Engineer: The target is a lactate/malate dehydrogenase C-terminal domain-containing protein from Cyanophyceae.

Target sequence: MKVAPQVTALQAQAAANVFLSDILGDRFTADQAKISATNDVWEVPVILTYPLIGSVGQVGEILVSKTSEVVVSHTPIEEMKQSGQSLYEAHRDEIQAAFS

Starting minibinder: SEEFIKKLVKSLSKREKRHLKKFARDILNDMSPEFGKIQLESLSKVLKGELKEKLLEILKKKFEEVERKGGKEAERIKEEIREILEEVLEELRQ

Backbone model:
């Protein structure tokens, strides 16, 4: 007898992307989901990306249930926005050079 | 075609437009089939309806071909994807 299939890493990443598109905006995207051995969740990193550069860093994470495919927790939205601003400032020269 | 994209964009809710816009920009930054599959899965959770599912299926088939063929042919198919997504973004500006 088999238990129903659990949420895959791809499904968790996709669910996190829907959340990000609803709440945060263009530069924030989900990275590859990681399993937490102590919890029944996927840990999905949230990264800040720019054209021609790719990722400039992680700003937080989203936790997605392995059984229901819903976001159960996330880094506070304000903290991810502030971390994103800090990463932009730290990489400003690189970002501006890519446009020059 | 251009007429198909116009009809599709007119049918989108505000939420659907936001998600499609982000999807198009994200794919234009990374056209790998692995990333494309993830982004299409996300978009399929939001875009519902006949025209919208047709767009998703067209893009899904193109990413499958990119993965399968490789080389010069994969680059040609990526250019086709780019053209579709740039038309989508242009229509969304209207």
């Amino acid at each position: 007898m088999k238990v129903a299939p659990q949420v895959t890493a791809l499904q968790a990443q996709a669910a996190a992307n829907v959340f990000l598109s609803d709440i945060l905006g263009d530069r924030f995207t989900a990275d590859q989901a990681k399993i937490s051995a102590t919890n029944d969740v996927w840990e999905v990193p949230v990264i800040l990306t720019y054209p021609l550069i790719g990722s400039v860093g992680q700003v937080g994470e989203i936790l997605v249930s392995k059984t229901s495919e819903v976001v159960v927790s996330h880094t506070p939205i304000e903290e991810m926005k502030q971390s994103g601003q800090s990463l932009y400032e730290a990489h400003r020269d690189e970002i501006q050079a890519a446009f020059s | 075609s251009e007429e198909f994209i116009k009809k599709l964009v007119k049918s989108l809710s505000k939420r659907e437009k936001r998600h499609l816009k982000k999807f198009a920009r994200d794919i234009l930054n990374d056209m790998s089939p692995e990333f494309g599959k993830i982004q299409l899965e996300s978009l399929s959770k939001v875009l519902k309806g006949e025209l919208k599912e047709k767009l998703l299926e067209i893009l899904k088939k193109k990413f499958e071909e990119v993965e399968r063929k490789g080389g010069k042919e994969a680059e040609r198919i990526k250019e086709e994807i780019r053209e579709i997504l740039e038309e989508v973004l242009e229509e969304l500006r209207q």

Analyst: All structures and binding effects discussed here are computed predictions, not measurements.

Engineer: The first candidate is R25G, at a binder arginine that forms a salt bridge with target Asp26. Is predicted binding up, down, or flat?

Analyst: Down, with no reliable placement on the target. Glycine removes the charge and tends to loosen helices, and either could contribute.

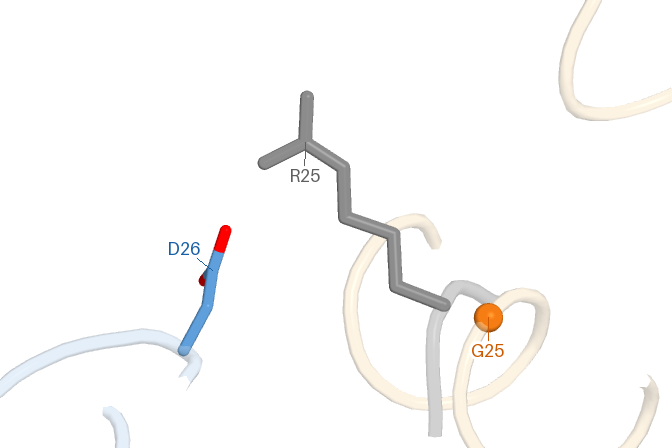
R25G near target Asp26, with the old side chain gray, the new residue orange and the target's residues blue. Throughout, dashed lines are the polar contacts of just the one model drawn; the discussion ignores those that don't recur across predictions.

Engineer: Binder Ile38 rests against target Leu10 and Gln13. Up, down, or flat: modelled binding after I38V?

Analyst: Up, by a lot, so this becomes the working design. The smaller valine touches the same residues, so the contacts don't explain the gain.

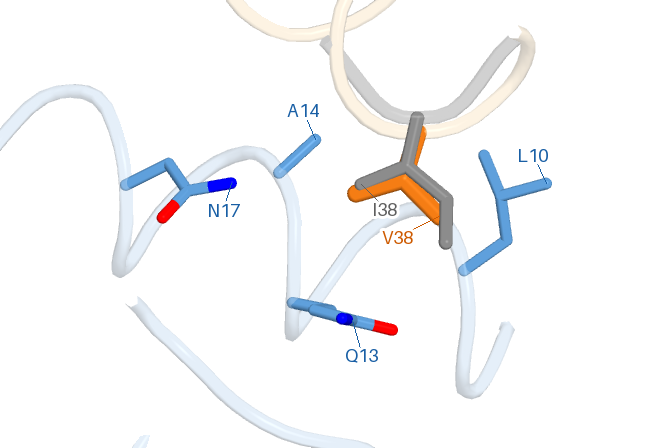
I38V beside target Leu10, Gln13, Ala14 and Asn17.

Engineer: Binder His19 touches target Val18 and Ser21 and hydrogen-bonds to Asp22. Would H19R be a predicted step backward?

Analyst: Yes, a large one. Arginine forms a salt bridge with target Asp22 and bonds to Val18's backbone. Other hydrogen bonds appear too, but binder Lys22 loses target Ser21 and Phe28, and binder Arg25 loses its salt bridge. Those losses may outweigh the gains.

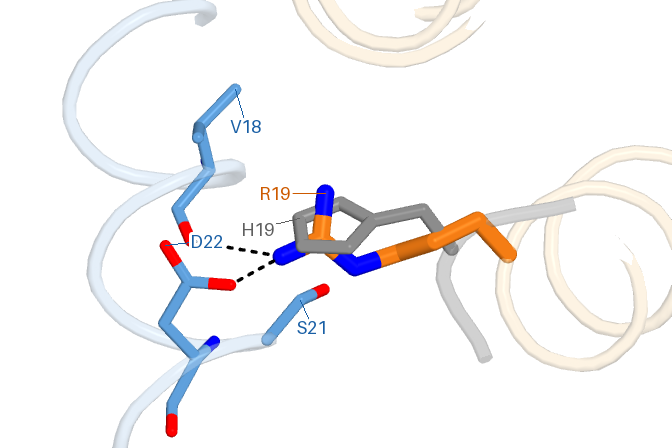
H19R beside target Val18, Ser21 and Asp22.

Engineer: R15Q+H19L+K22A replaces two partners of target Asp22, plus the lysine touching target Ser21, Asp26 and Phe28. Is it expected to bind less or more avidly than the working design?

Analyst: Far less avidly, and its position is uncertain. Stripping charged and polar groups from opposite two aspartates probably hurts, though no single mutation can be blamed.

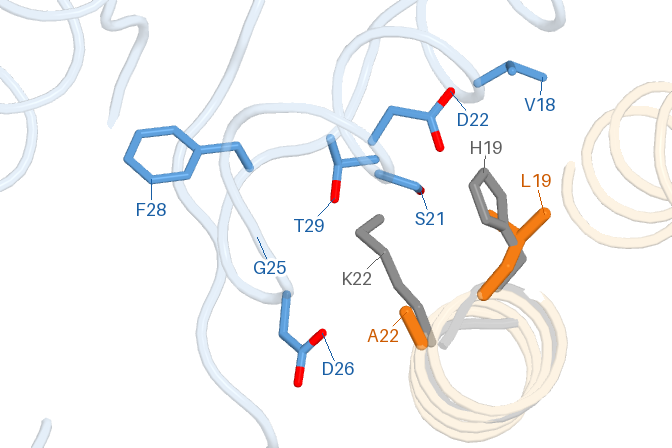
K22A and H19L laid onto the earlier pose, near target Ser21, Asp22, Asp26 and Phe28.

Engineer: Binder Gln39 only grazes target Asn17. Would Q39M bind better or worse in the model?

Analyst: Far worse, with no dependable bound arrangement. This spot may prefer a polar amide, but so faint a contact hardly explains the size of the drop.

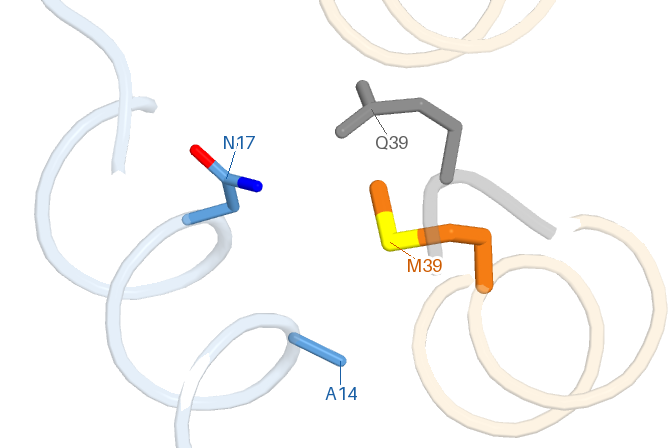
Q39M near target Ala14 and Asn17.

Engineer: Next is D26T+Q39F+E41R. Binder Asp26 skims target Asp26 and Thr29, and binder Gln39 skims target Asn17. Binder Glu41 touches target Leu10 and Ala14, near the like-charged Glu69. How does predicted binding move?

Analyst: Down. Phenylalanine meets target Ala14 and Asn17, and arginine pairs with Glu69. However, the binder shifts, losing contact with target Pro51 and Gln13 through its Asn29 and Val38, and a bond to target Ala14's backbone. The shift may cost more than the charge pairing earns.

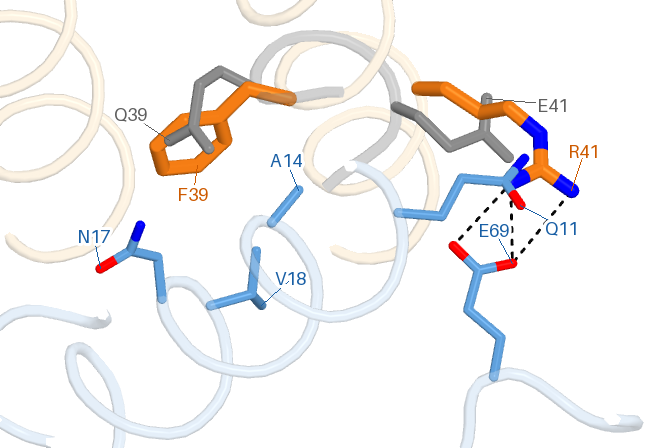
E41R and Q39F near target Ala14, Asn17 and Glu69, with the old binder laid onto the new pose.

Engineer: Binder Lys45 lies against target Ala14 and Val18 and forms a salt bridge with Glu69. Up, down, or flat: computed binding after K45M?

Analyst: Up, and K45M joins I38V in the working design. Methionine spreads across target Gln11, Ala14, Ala15, Val18 and Glu69. Broader packing on this partly nonpolar patch plausibly repays the lost salt bridge and the backbone hydrogen bonds lost elsewhere.

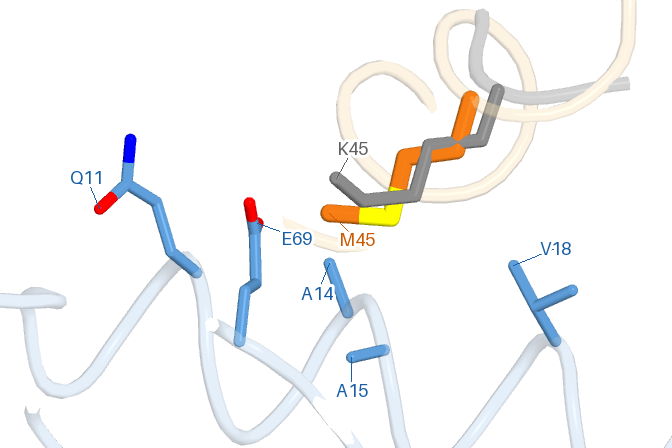
K45M among target Gln11, Ala14, Ala15, Val18 and Glu69.

Engineer: S42A+M45K+K60Y undoes that mutation and also replaces binder Ser42, which hydrogen-bonds to target Asn17 and Ala14's backbone, and binder Lys60, which has no steady contact. A step backward?

Analyst: No, the prediction is more like standing still, so the working design stays. Alanine keeps only its packing against target Ala14, while lysine regains Glu69. The binder shifts, and new polar contacts from its Arg18, Lys21 and Lys22 may offset the losses.

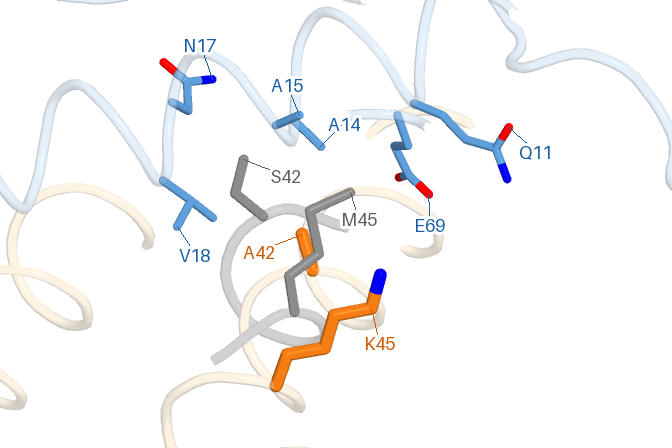
M45K and S42A near target Ala14, Asn17, Val18 and Glu69.

Engineer: Binder Leu43 makes no lasting contact with the target. Is L43Y predicted to bind less or more avidly?

Analyst: Less avidly. Tyrosine finds no steady partner either. Binder Met45 loses target Gln11 while other contacts form, leaving no clear explanation.

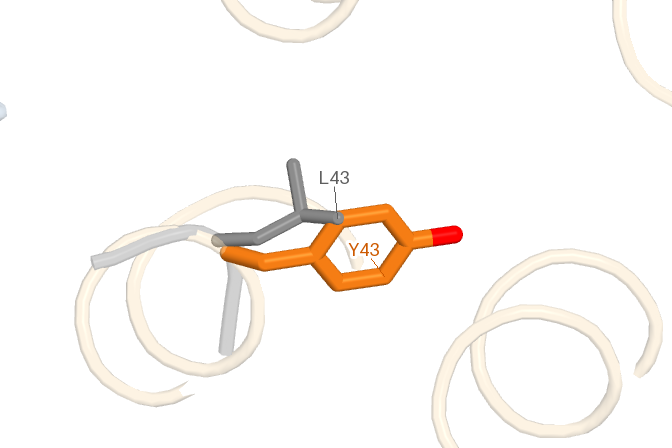
L43Y, with no target residue close enough to draw.

Engineer: What about S42A alone, at the serine bonded to target Ala14 and Asn17: better or worse modelled binding?

Analyst: Far worse. Alanine still touches target Ala14 but makes neither hydrogen bond, and binder Met45 loses target Gln11. The hydroxyl seems important in this pose, although the earlier, shifted combination tolerates its removal.

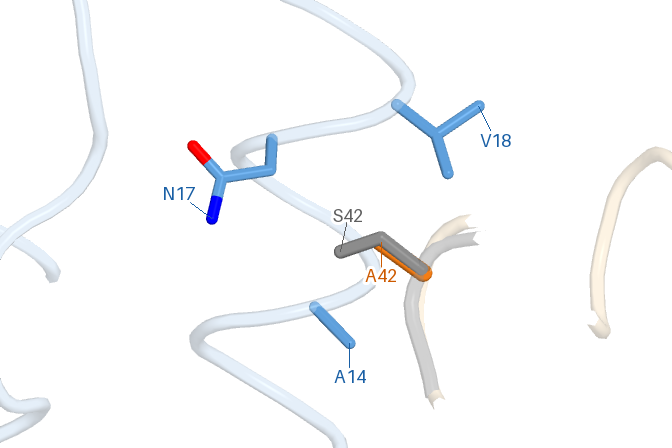
S42A beside target Ala14, Asn17 and Val18.

Engineer: N29F+K37I+Q39L replaces an asparagine touching target Pro51, a lysine without a steady partner, and a glutamine now hydrogen-bonded to target Asn17. Is expected binding up, down, or flat?

Analyst: Sharply down, with no trustworthy pose. Leucine cannot make glutamine's hydrogen bond, which may contribute, but the mutations can't be separated.

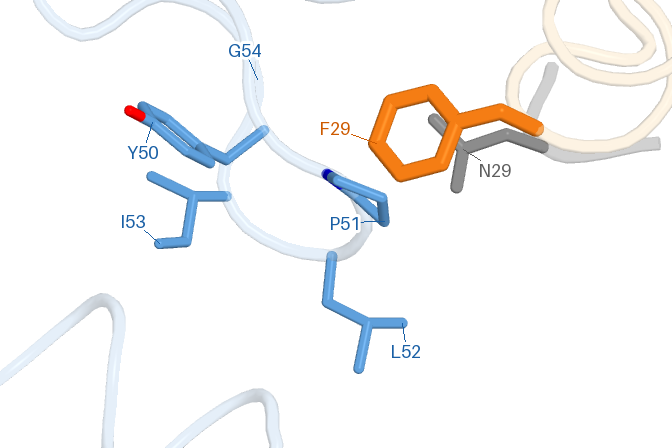
N29F laid onto the earlier pose, near target Tyr50, Pro51 and Leu52.

Engineer: Binder His19 still contacts target Val18, Ser21 and Asp22. Up, down, or flat: predicted binding after H19R, now with K45M present?

Analyst: Down. Arginine bonds to target Ser21 and Val18's backbone and pairs with Asp22, while binder Met45 loses target Gln11. These mostly attractive changes don't account for the decline.

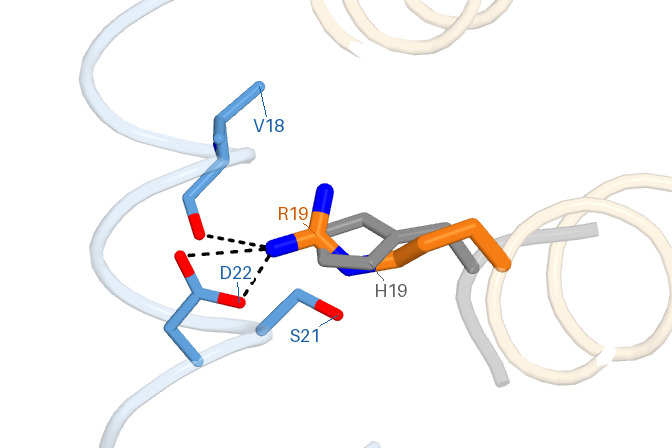
H19R near target Val18, Ser21 and Asp22.

Engineer: H19R+V38I+L43Y changes that same histidine, the valine touching target Gln13, and the unengaged leucine. Would that be a step backward in the model?

Analyst: No, a step forward, and it becomes the working design. The pose shifts. Binder Arg19 engages target Ser21 and Asp22, and binder Ile38 meets target Leu10 and Gln11. Binder Tyr43 now lies against target Val18 and Ser21 and bonds to Asn17's backbone.

H19R and L43Y each lower predicted binding alone, and V38I reverses an earlier gain. The benefit therefore seems to belong to the combination, perhaps because the new pose puts tyrosine's ring and hydroxyl within reach of the target.

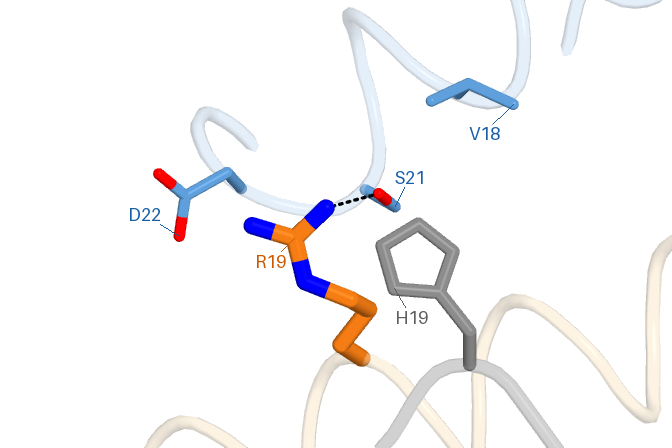
H19R with target Val18, Ser21 and Asp22.

Engineer: In this pose binder Met45 has no steady contact. Is M45K expected to bind less or more avidly?

Analyst: About equally avidly, so methionine stays. Lysine restores the salt bridge to target Glu69, but such pairs compete with water, which may explain the lack of gain.

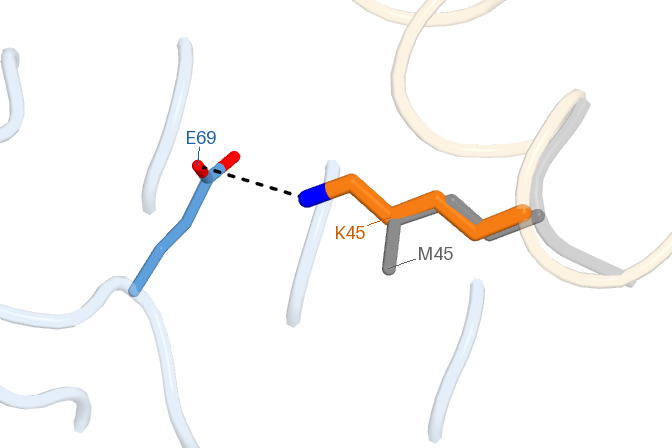
M45K near target Glu69.

Engineer: Binder Arg15 forms a salt bridge with target Asp22. Would R15H bind better or worse, by prediction?

Analyst: Neither; about the same, and arginine stays. Histidine touches and hydrogen-bonds to that aspartate, apparently an adequate substitute.

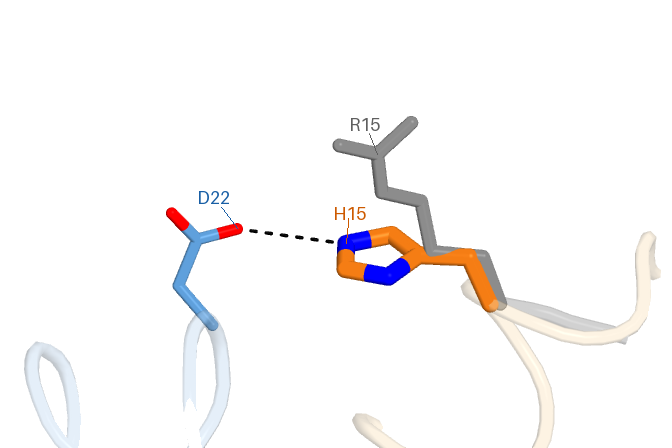
R15H beside target Asp22.

Engineer: Consider K22R+R25W+D26R. Binder Lys22 contacts target Asn17, Ser21, Asp26 and Phe28, and binder Arg25 pairs with target Asp26. The binder's own Asp26 touches target Asn17 and bonds to Thr29. Which way does computed binding go?

Analyst: Far down, without a credible placement. Tryptophan cannot keep the salt bridge, and the larger side chains may crowd this polar patch, though their individual effects are unknown.

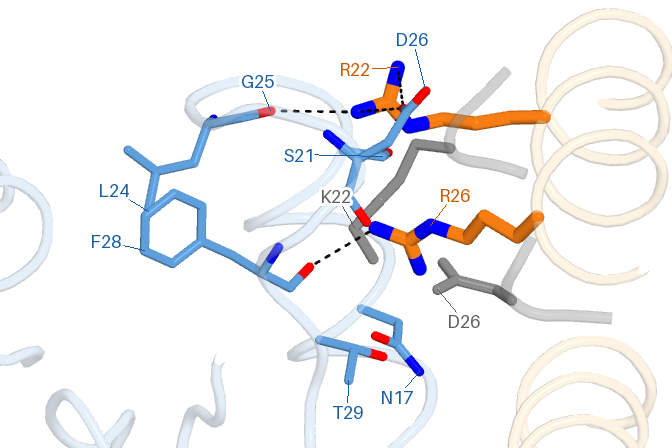
K22R and D26R near target Asn17, Ser21, Asp26, Phe28 and Thr29.

Engineer: R25K+N29Q+E34L changes that same arginine, an asparagine brushing target Thr29, and a glutamate touching target Leu10. Up, down, or flat for predicted binding?

Analyst: Down heavily, and the bound arrangement is unresolved. Keeping a positive charge at binder position 25 isn't enough here. Arginine's reach may matter, but so may either other mutation.

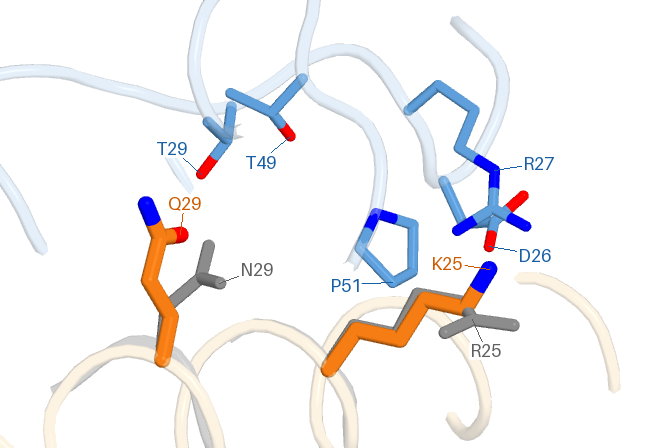
R25K and N29Q laid onto the earlier pose, near target Asp26, Arg27, Thr29 and Pro51.

Engineer: Would N29L, at that asparagine just reaching target Thr29, be a predicted step backward?

Analyst: No, binding is modelled as about level, and asparagine stays. Leucine settles against target Thr29 and binder Tyr43 gains packing with target Asn17, but these contacts seem to add little.

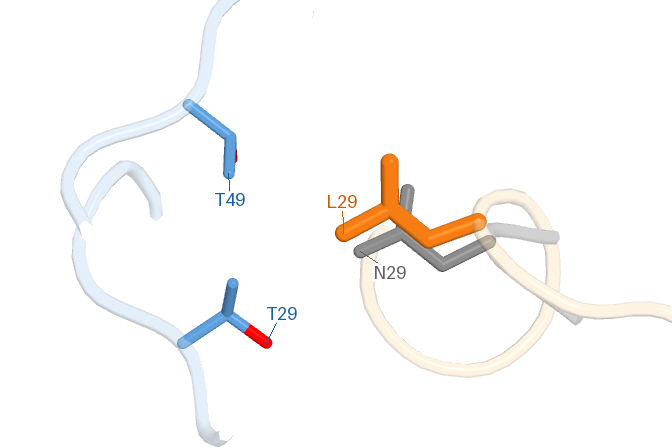
N29L near target Thr29 and Thr49.

Engineer: Which design is best overall?

Analyst: The one carrying H19R+L43Y+K45M, with position 38 back to isoleucine. It is predicted to bind far better than the start, with a confidently modelled interface.

Final sequence: SEEFIKKLVKSLSKREKRRLKKFARDILNDMSPEFGKIQLESYSMVLKGELKEKLLEILKKKFEEVERKGGKEAERIKEEIREILEEVLEELRQ

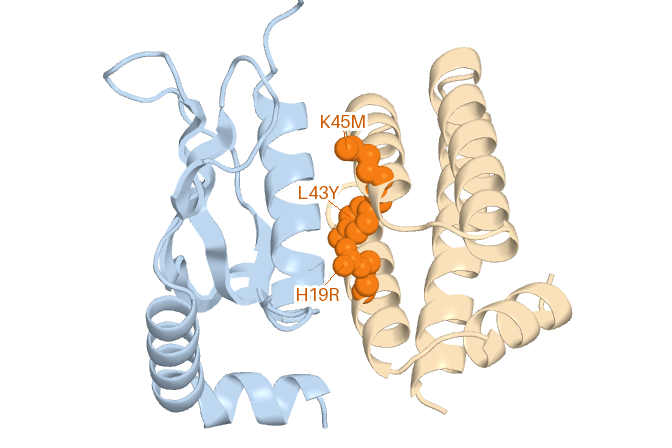
The final complex, with the target pale blue, the binder pale orange and side chains that differ from the start as orange spheres.

Engineer: What does this target want from a binder?

Analyst: The predictions favor a largely positive second helix facing target Asp22 and Asp26. Binder Arg15 and Arg19 meet the former, with histidine tolerated at 15, while binder Lys21, Lys22 and Arg25 meet the latter. Binder Lys22 and Asp26 add hydrogen bonds to target Asn17, Phe28 and Thr29.

On the binder's third helix, they favor nonpolar or aromatic side chains, namely Phe35, Ile38, Tyr43 and Val46, along the target helix from Leu10 to Ser21. Among these, binder position 39 appears to suit a polar amide and 42 a small serine. Methionine at 45 helps in the earlier pose but is interchangeable with lysine in the final one.

The predictions argue against stripping the positive patch, loading it with bulky residues, making binder position 39 hydrophobic, or removing binder Ser42's hydroxyl alone. They favor binder Arg19 and Tyr43 only as introduced together with Ile38, so a mutation is best judged alongside its neighbors and the pose they produce.